Mutants of a nanobody against an Actinomycetes ATP-binding protein

The target is an ATP-binding protein from Actinomycetes.

Target sequence: MEVKIGVQHAPREIVLESGQTAEEIERTVAEALTGKSQLLSLVDEHGRRVVVPADRLAYVDIGEPSGRKVGFGAL

Starting nanobody, numbered sequentially along the chain: QLQLVESGGGLVQAGGSMRLSCAASGSVSNYVMGWHRQAPGKQRELVAAIYEDYTTYDDSVKGRFTISRDNTKNTVYLQMNSLKVEDTAVYYCARRDFGSREPQFYWGQGTQVTVSS

All structures and binding outcomes here are computed predictions, not measurements.

The first mutant carries Y54W in the nanobody's CDR2. Its parent, meaning the best design so far, is the starting nanobody, which cannot be placed reliably on the target, so Y54 has no known partners. Is Y54W predicted to be the better binder?

Result: No, it is predicted to be comparable, and the parent stays. The larger aromatic ring leaves the placement just as uncertain.

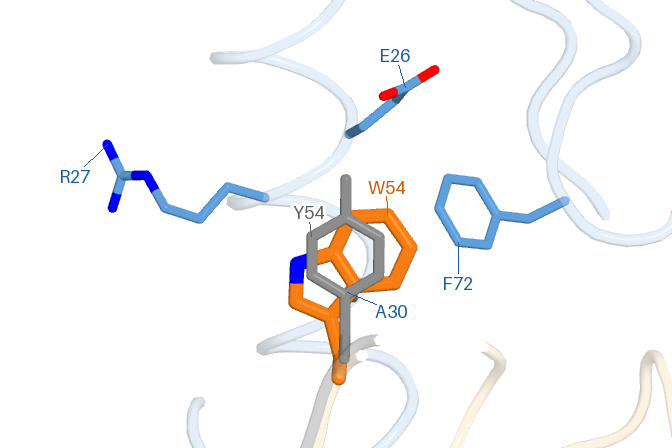
Y54W near target E26, R27, A30 and F72, with the old side chain gray, the new one orange and target residues blue. Only one of the repeated predictions is pictured each time, with dashes for its possible hydrogen bonds; a bond that most other predictions lack is treated as absent in the text.

E52D shortens an acidic CDR2 side chain whose contacts are likewise unknown. Is this mutant expected to bind less or more avidly than the parent?

Result: About equally avidly, by prediction, so E52 stays. No dependable binding mode emerges with aspartate either.

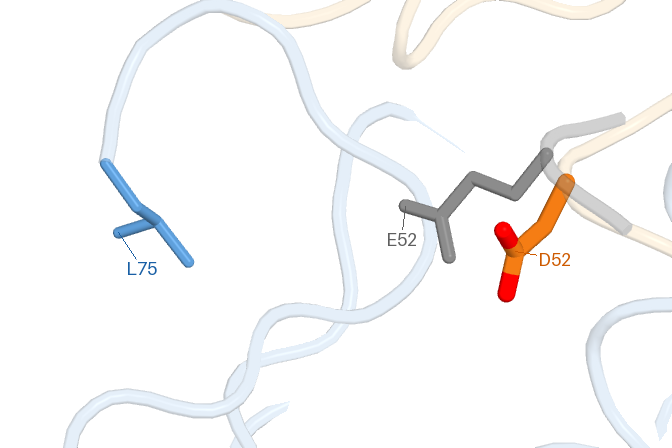
E52D with target L75.

F98Y adds a hydroxyl to a CDR3 ring that has no assignable contacts in the parent. Does it compromise predicted recognition of the target?

Result: No, predicted recognition is essentially unaffected, and F98 stays. The complex remains too uncertain to show how the hydroxyl is accommodated.

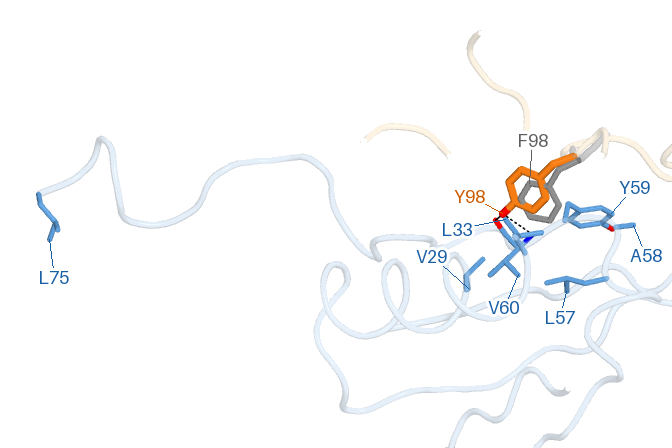
F98Y with target V29, L33, L57 to V60 and L75.

P103S replaces a rigid CDR3 proline, also without defined partners, with a small polar residue. Is this mutant predicted to be the better binder?

Result: No, it is predicted to be comparable and is not kept. S103 forms a hydrogen bond to target Q8, but that brings no clear overall gain.

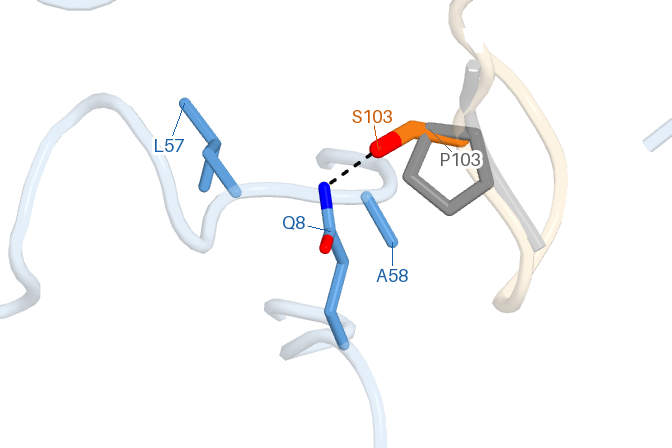
P103S with target Q8, L57 and A58.

R96L exchanges a charged CDR3 residue, whose contacts are unresolved, for a hydrophobic one. Should we expect less or more avid binding?

Result: Less avid binding is predicted, so R96 stays. Neither design has a trustworthy placement, and contacts cannot explain the loss.

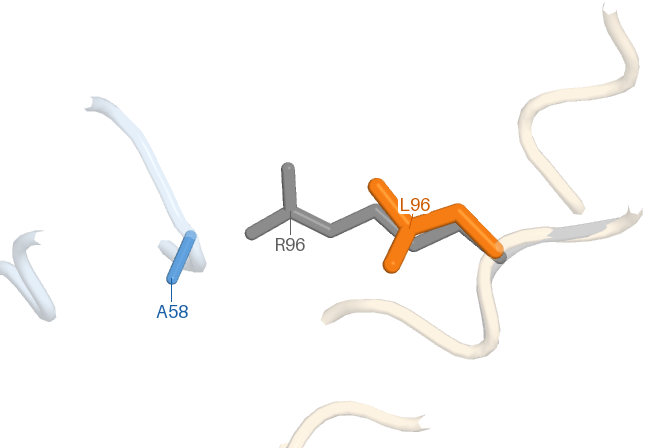
R96L with target A58, the parent laid onto the mutant's pose.

S100T adds a methyl group to a CDR3 serine with no established partners. Does it compromise predicted recognition?

Result: No, predicted recognition improves, and this mutant becomes the parent. The nanobody now has a defined position, with a hydrogen bond between the backbones of T100 and target strand residue A58. Serine has the same backbone atoms, so the benefit is probably indirect: the small, beta-branched threonine favors the extended shape needed to pair with a strand.

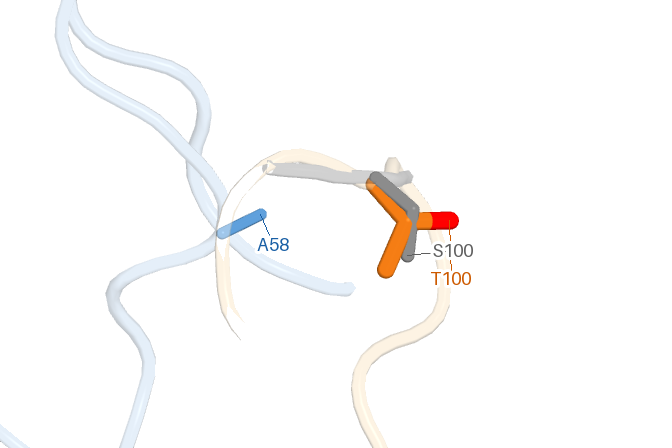
S100T with target A58.

In this parent, Y54 rests against R27 and A30 on a target helix. Y54K replaces its ring with a flexible, positively charged chain. Is the mutant predicted to be the better binder?

Result: No, it is predicted to be worse, and Y54 stays. The mutant can no longer be placed reliably. Lysine probably covers the helix less well than a ring, and its charge may be repelled by target R27.

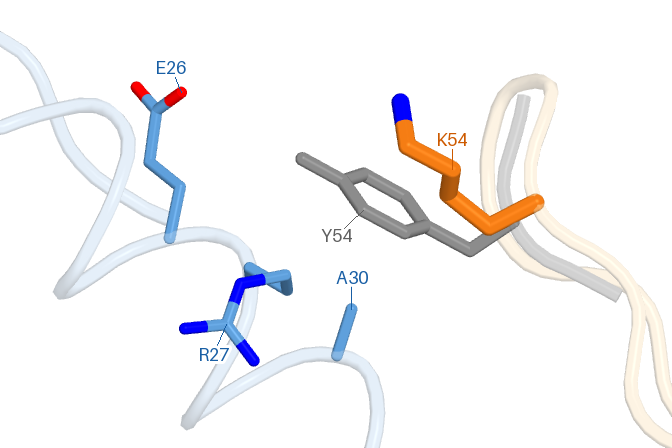
Y54K laid onto the parent's pose, with target E26, R27 and A30.

T56 in CDR2 forms a hydrogen bond to target T34 and lies against both T34 and K36. Is T56H expected to bind less or more avidly than the parent?

Result: More avidly, by prediction, and T56H joins S100T in the parent. H56 gives up the hydrogen bond but touches target G35 as well as T34 and K36. Its flat ring may better cover the place where the helix runs into a loop.

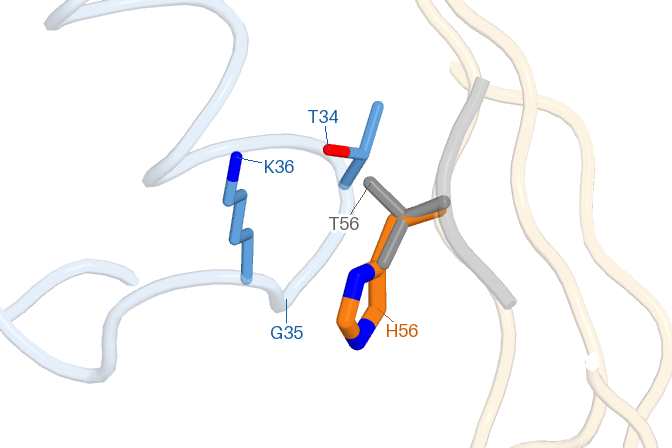
T56H with target T34, G35 and K36.

The nanobody's F98 now nestles among target V29, L33, L57, A58, Y59, V60 and F72. Does F98V, which leaves a much shorter hydrophobic side chain, compromise predicted recognition?

Result: Yes, predicted recognition is severely compromised, and F98 stays. V98 retains only target F72, and the backbone bond between nanobody T100 and target A58 disappears. Valine seems too short to fill the hydrophobic space between helix and strand, and the neighboring part of CDR3 may loosen as a consequence.

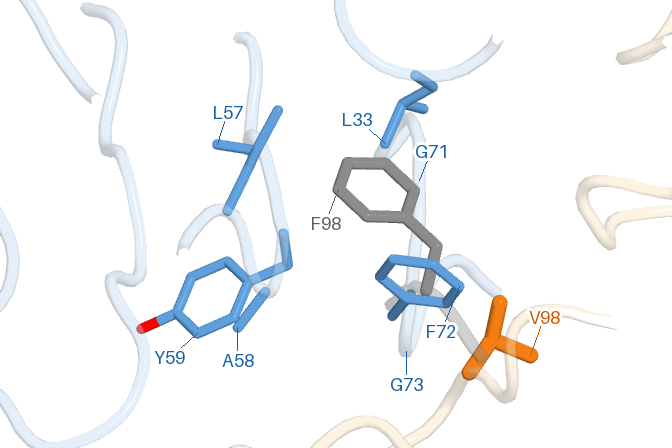
F98V with target L33, L57 to Y59 and G71 to G73.

T100F puts a large aromatic residue at the CDR3 position whose backbone pairs with target A58. Is this mutant predicted to be the better binder?

Result: No, it is predicted to be far worse, and T100 stays. F100 loses the backbone bond and only grazes target A58 and Y59. Nanobody Y51 parts from target L33, and F98 from target V29 and V60. New contacts, from nanobody E102 to target Q8 and from P103 to target L57, do not compensate. The bulky ring probably shifts CDR3 out of the arrangement that threonine supports.

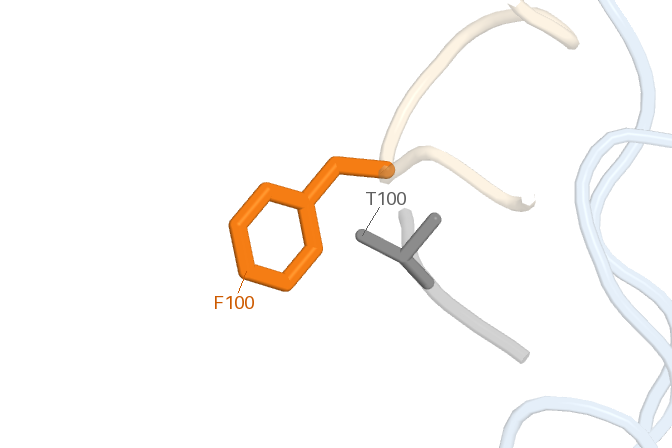
T100F, with the parent laid onto the mutant's pose and no target residue near enough to draw.

P103 in CDR3 sits against target Q8 and A58 in the current parent. Should P103L bind less or more avidly, according to the prediction?

Result: It is predicted to bind less avidly, and P103 stays. L103 still meets target Q8 but loses A58. Proline's compact ring may fit this spot better than leucine's longer side chain, or it may hold the loop in a useful bend.

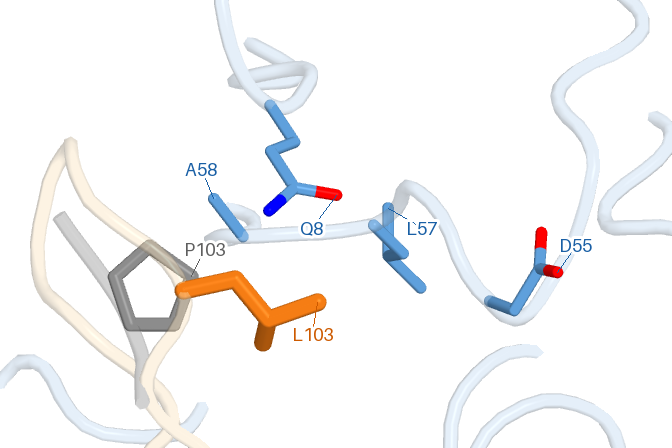
P103L with target Q8, D55, L57 and A58.

P103A puts a small residue in place of the same proline, which touches target Q8 and A58. Does it compromise predicted recognition?

Result: Yes, predicted recognition suffers, and the parent stands. A103 keeps only target Q8, nanobody F98 loses target V29 and V60, and T100 loses its bond to target A58. Meanwhile, nanobody R96 gains contact with target L33, and R101 bonds to the backbone of target A10. Since both leucine and alanine fall short, loop shape likely matters more than size. Serine's earlier neutrality may reflect a parent with no settled binding mode to disturb.

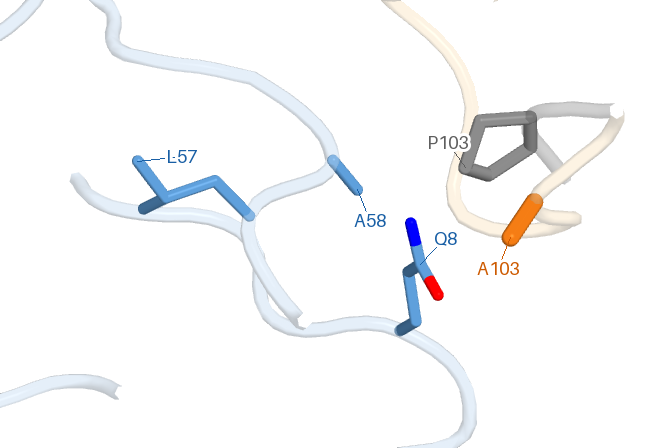
P103A with target Q8, L57 and A58.

Y51 in CDR2 leans on target L33 and F72. Y51E replaces its ring with an acidic side chain. Is the mutant predicted to be the better binder?

Result: No, it is predicted to be far worse, and Y51 stays. No reliable complex emerges. A likely reason is that glutamate removes aromatic packing and brings a charge to a hydrophobic surface, where shedding its water is costly.

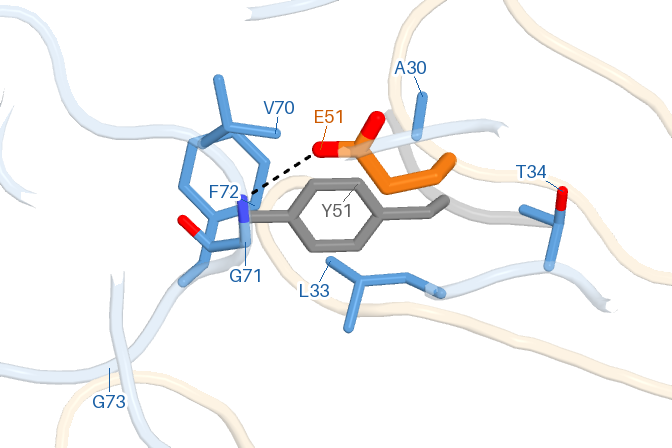
Y51E with target A30, L33, T34 and V70 to G73.

F105 in CDR3 makes no consistent contact with the target. Is F105R expected to bind less or more avidly than the parent?

Result: More avidly, by prediction, and F105R is carried forward with S100T and T56H. R105 donates a hydrogen bond to the backbone of target D55. Arginine's length and polar tip probably let it reach a partner that phenylalanine cannot use. The nearby acidic side chain may also suit its charge, although the modelled bond is to the backbone.

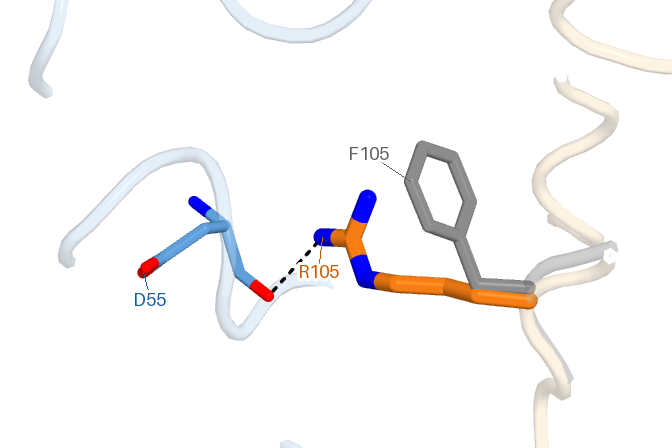
F105R with target D55.

In this parent, H56 lies along target T34, G35 and K36 and also forms a hydrogen bond to the G35 backbone. Does H56M compromise predicted recognition?

Result: Yes, predicted recognition is badly compromised, and H56 stays. M56 touches the same residues, but its side chain cannot donate that bond. Taken with threonine's weaker showing, this suggests that the site favors a ring's shape combined with a well-placed polar group.

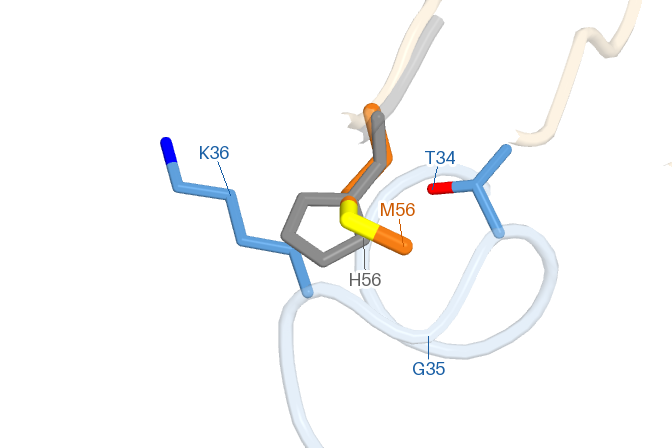
H56M with target T34, G35 and K36.

The nanobody's Y51 now contacts target A30 and L33. Y51G removes its side chain altogether. Is this mutant predicted to be the better binder?

Result: No, it is predicted to be far worse and is not kept. Its placement is uncertain, as with glutamate. Glycine adds no charge, so loss of the ring is the likely common cause, though extra backbone flexibility may contribute here.

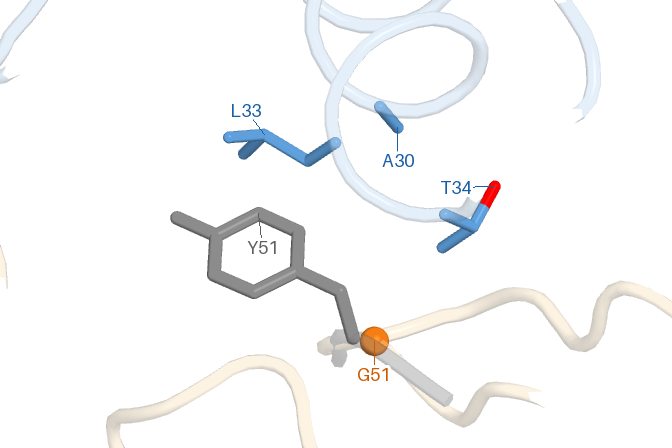
Y51G laid onto the parent's pose, with target A30, L33 and T34.

F98 in CDR3 is surrounded by target V29, L33 and L57 to V60. F98L substitutes a hydrophobic residue larger than valine but without a ring. Should we expect less or more avid binding?

Result: Far less avid binding is predicted, and F98 stays. L98 reaches only target L33 and A58, and nanobody T100 again loses its backbone bond to A58. A new hydrogen bond from nanobody E102 to target H9 does not make up the difference. Hydrophobicity alone appears insufficient without the ring's reach and flat shape.

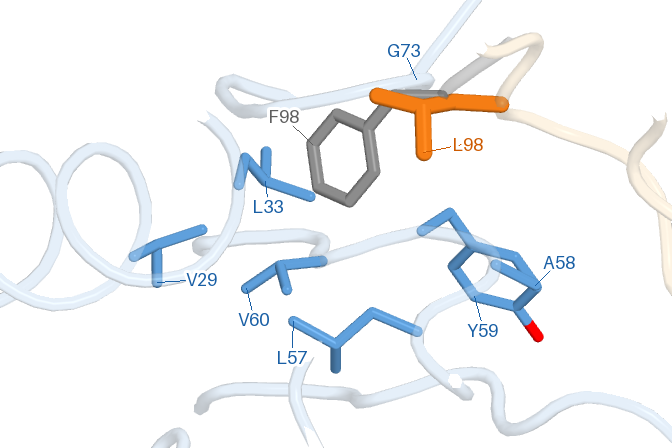
F98L with target V29, L33, L57 to V60 and G73.

V32 in CDR1 touches target L33. V32T keeps its branched shape but swaps a methyl for a hydroxyl. Does it compromise predicted recognition?

Result: No, predicted recognition is about the same, and the parent stays. T32 only brushes target L33 and T34, while nanobody R96 gains contact with L33. Position 32 may contribute little, or the new contact may offset a small loss.

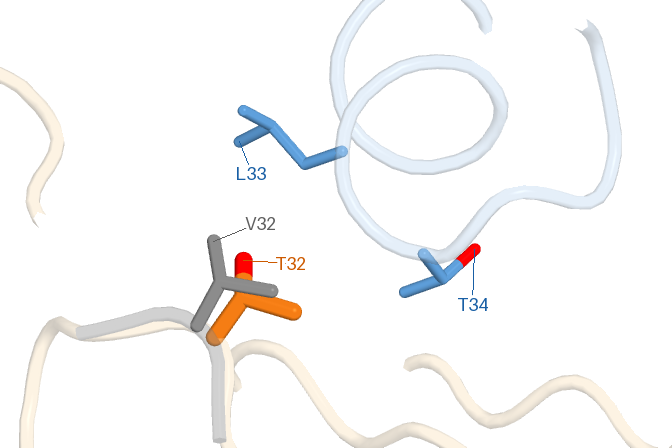
V32T with target L33 and T34.

The best design overall carries T56H, S100T and F105R. It is predicted to bind far better than the starting nanobody, with moderate confidence in the modelled interface.

Final sequence: QLQLVESGGGLVQAGGSMRLSCAASGSVSNYVMGWHRQAPGKQRELVAAIYEDYTHYDDSVKGRFTISRDNTKNTVYLQMNSLKVEDTAVYYCARRDFGTREPQRYWGQGTQVTVSS

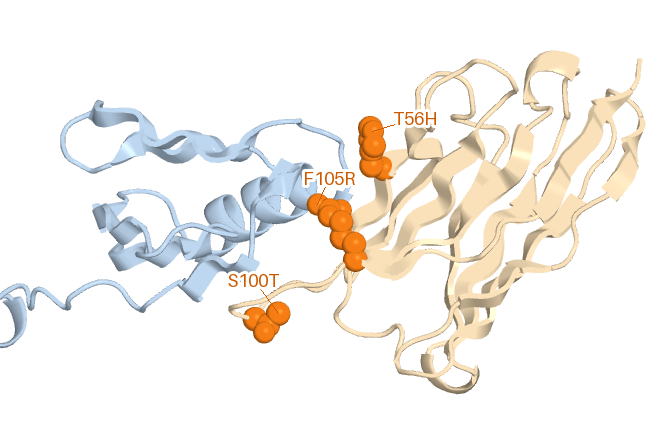
The whole final complex, with the target pale blue, the nanobody pale orange and the side chains from T56H, S100T and F105R as orange spheres.

Against this target, the predictions favor aromatic packing supported by hydrogen bonds to the target's backbone. The nanobody's F98 fills the space between target helix residues V29 and L33 and the stretch from L57 to V60. In CDR2, Y51 covers target A30 and L33, while Y54 covers target R27 and A30. At the helix's end, histidine is the preferred residue tried at nanobody position 56, offering both a ring and a bond to target G35.

Along the target strand, the predictions favor a CDR3 whose G99 and T100 backbones pair with target A58, with a small branched side chain at 100 and proline at 103, beside target Q8. Arginine suits nanobody positions 96 and 105: R96 bonds to the backbone of target A54 and L57, and R105 to that of target D55.

The predictions argue against aliphatic replacements at nanobody position 98, glutamate or glycine at 51, lysine at 54, methionine at 56, leucine at 96, a bulky ring at 100, and leucine or alanine at 103. Position 32 tolerates threonine. The neutral outcomes of Y54W, E52D, F98Y and P103S come from a parent with no reliable placement, so they do not establish that the final interface would tolerate those mutations.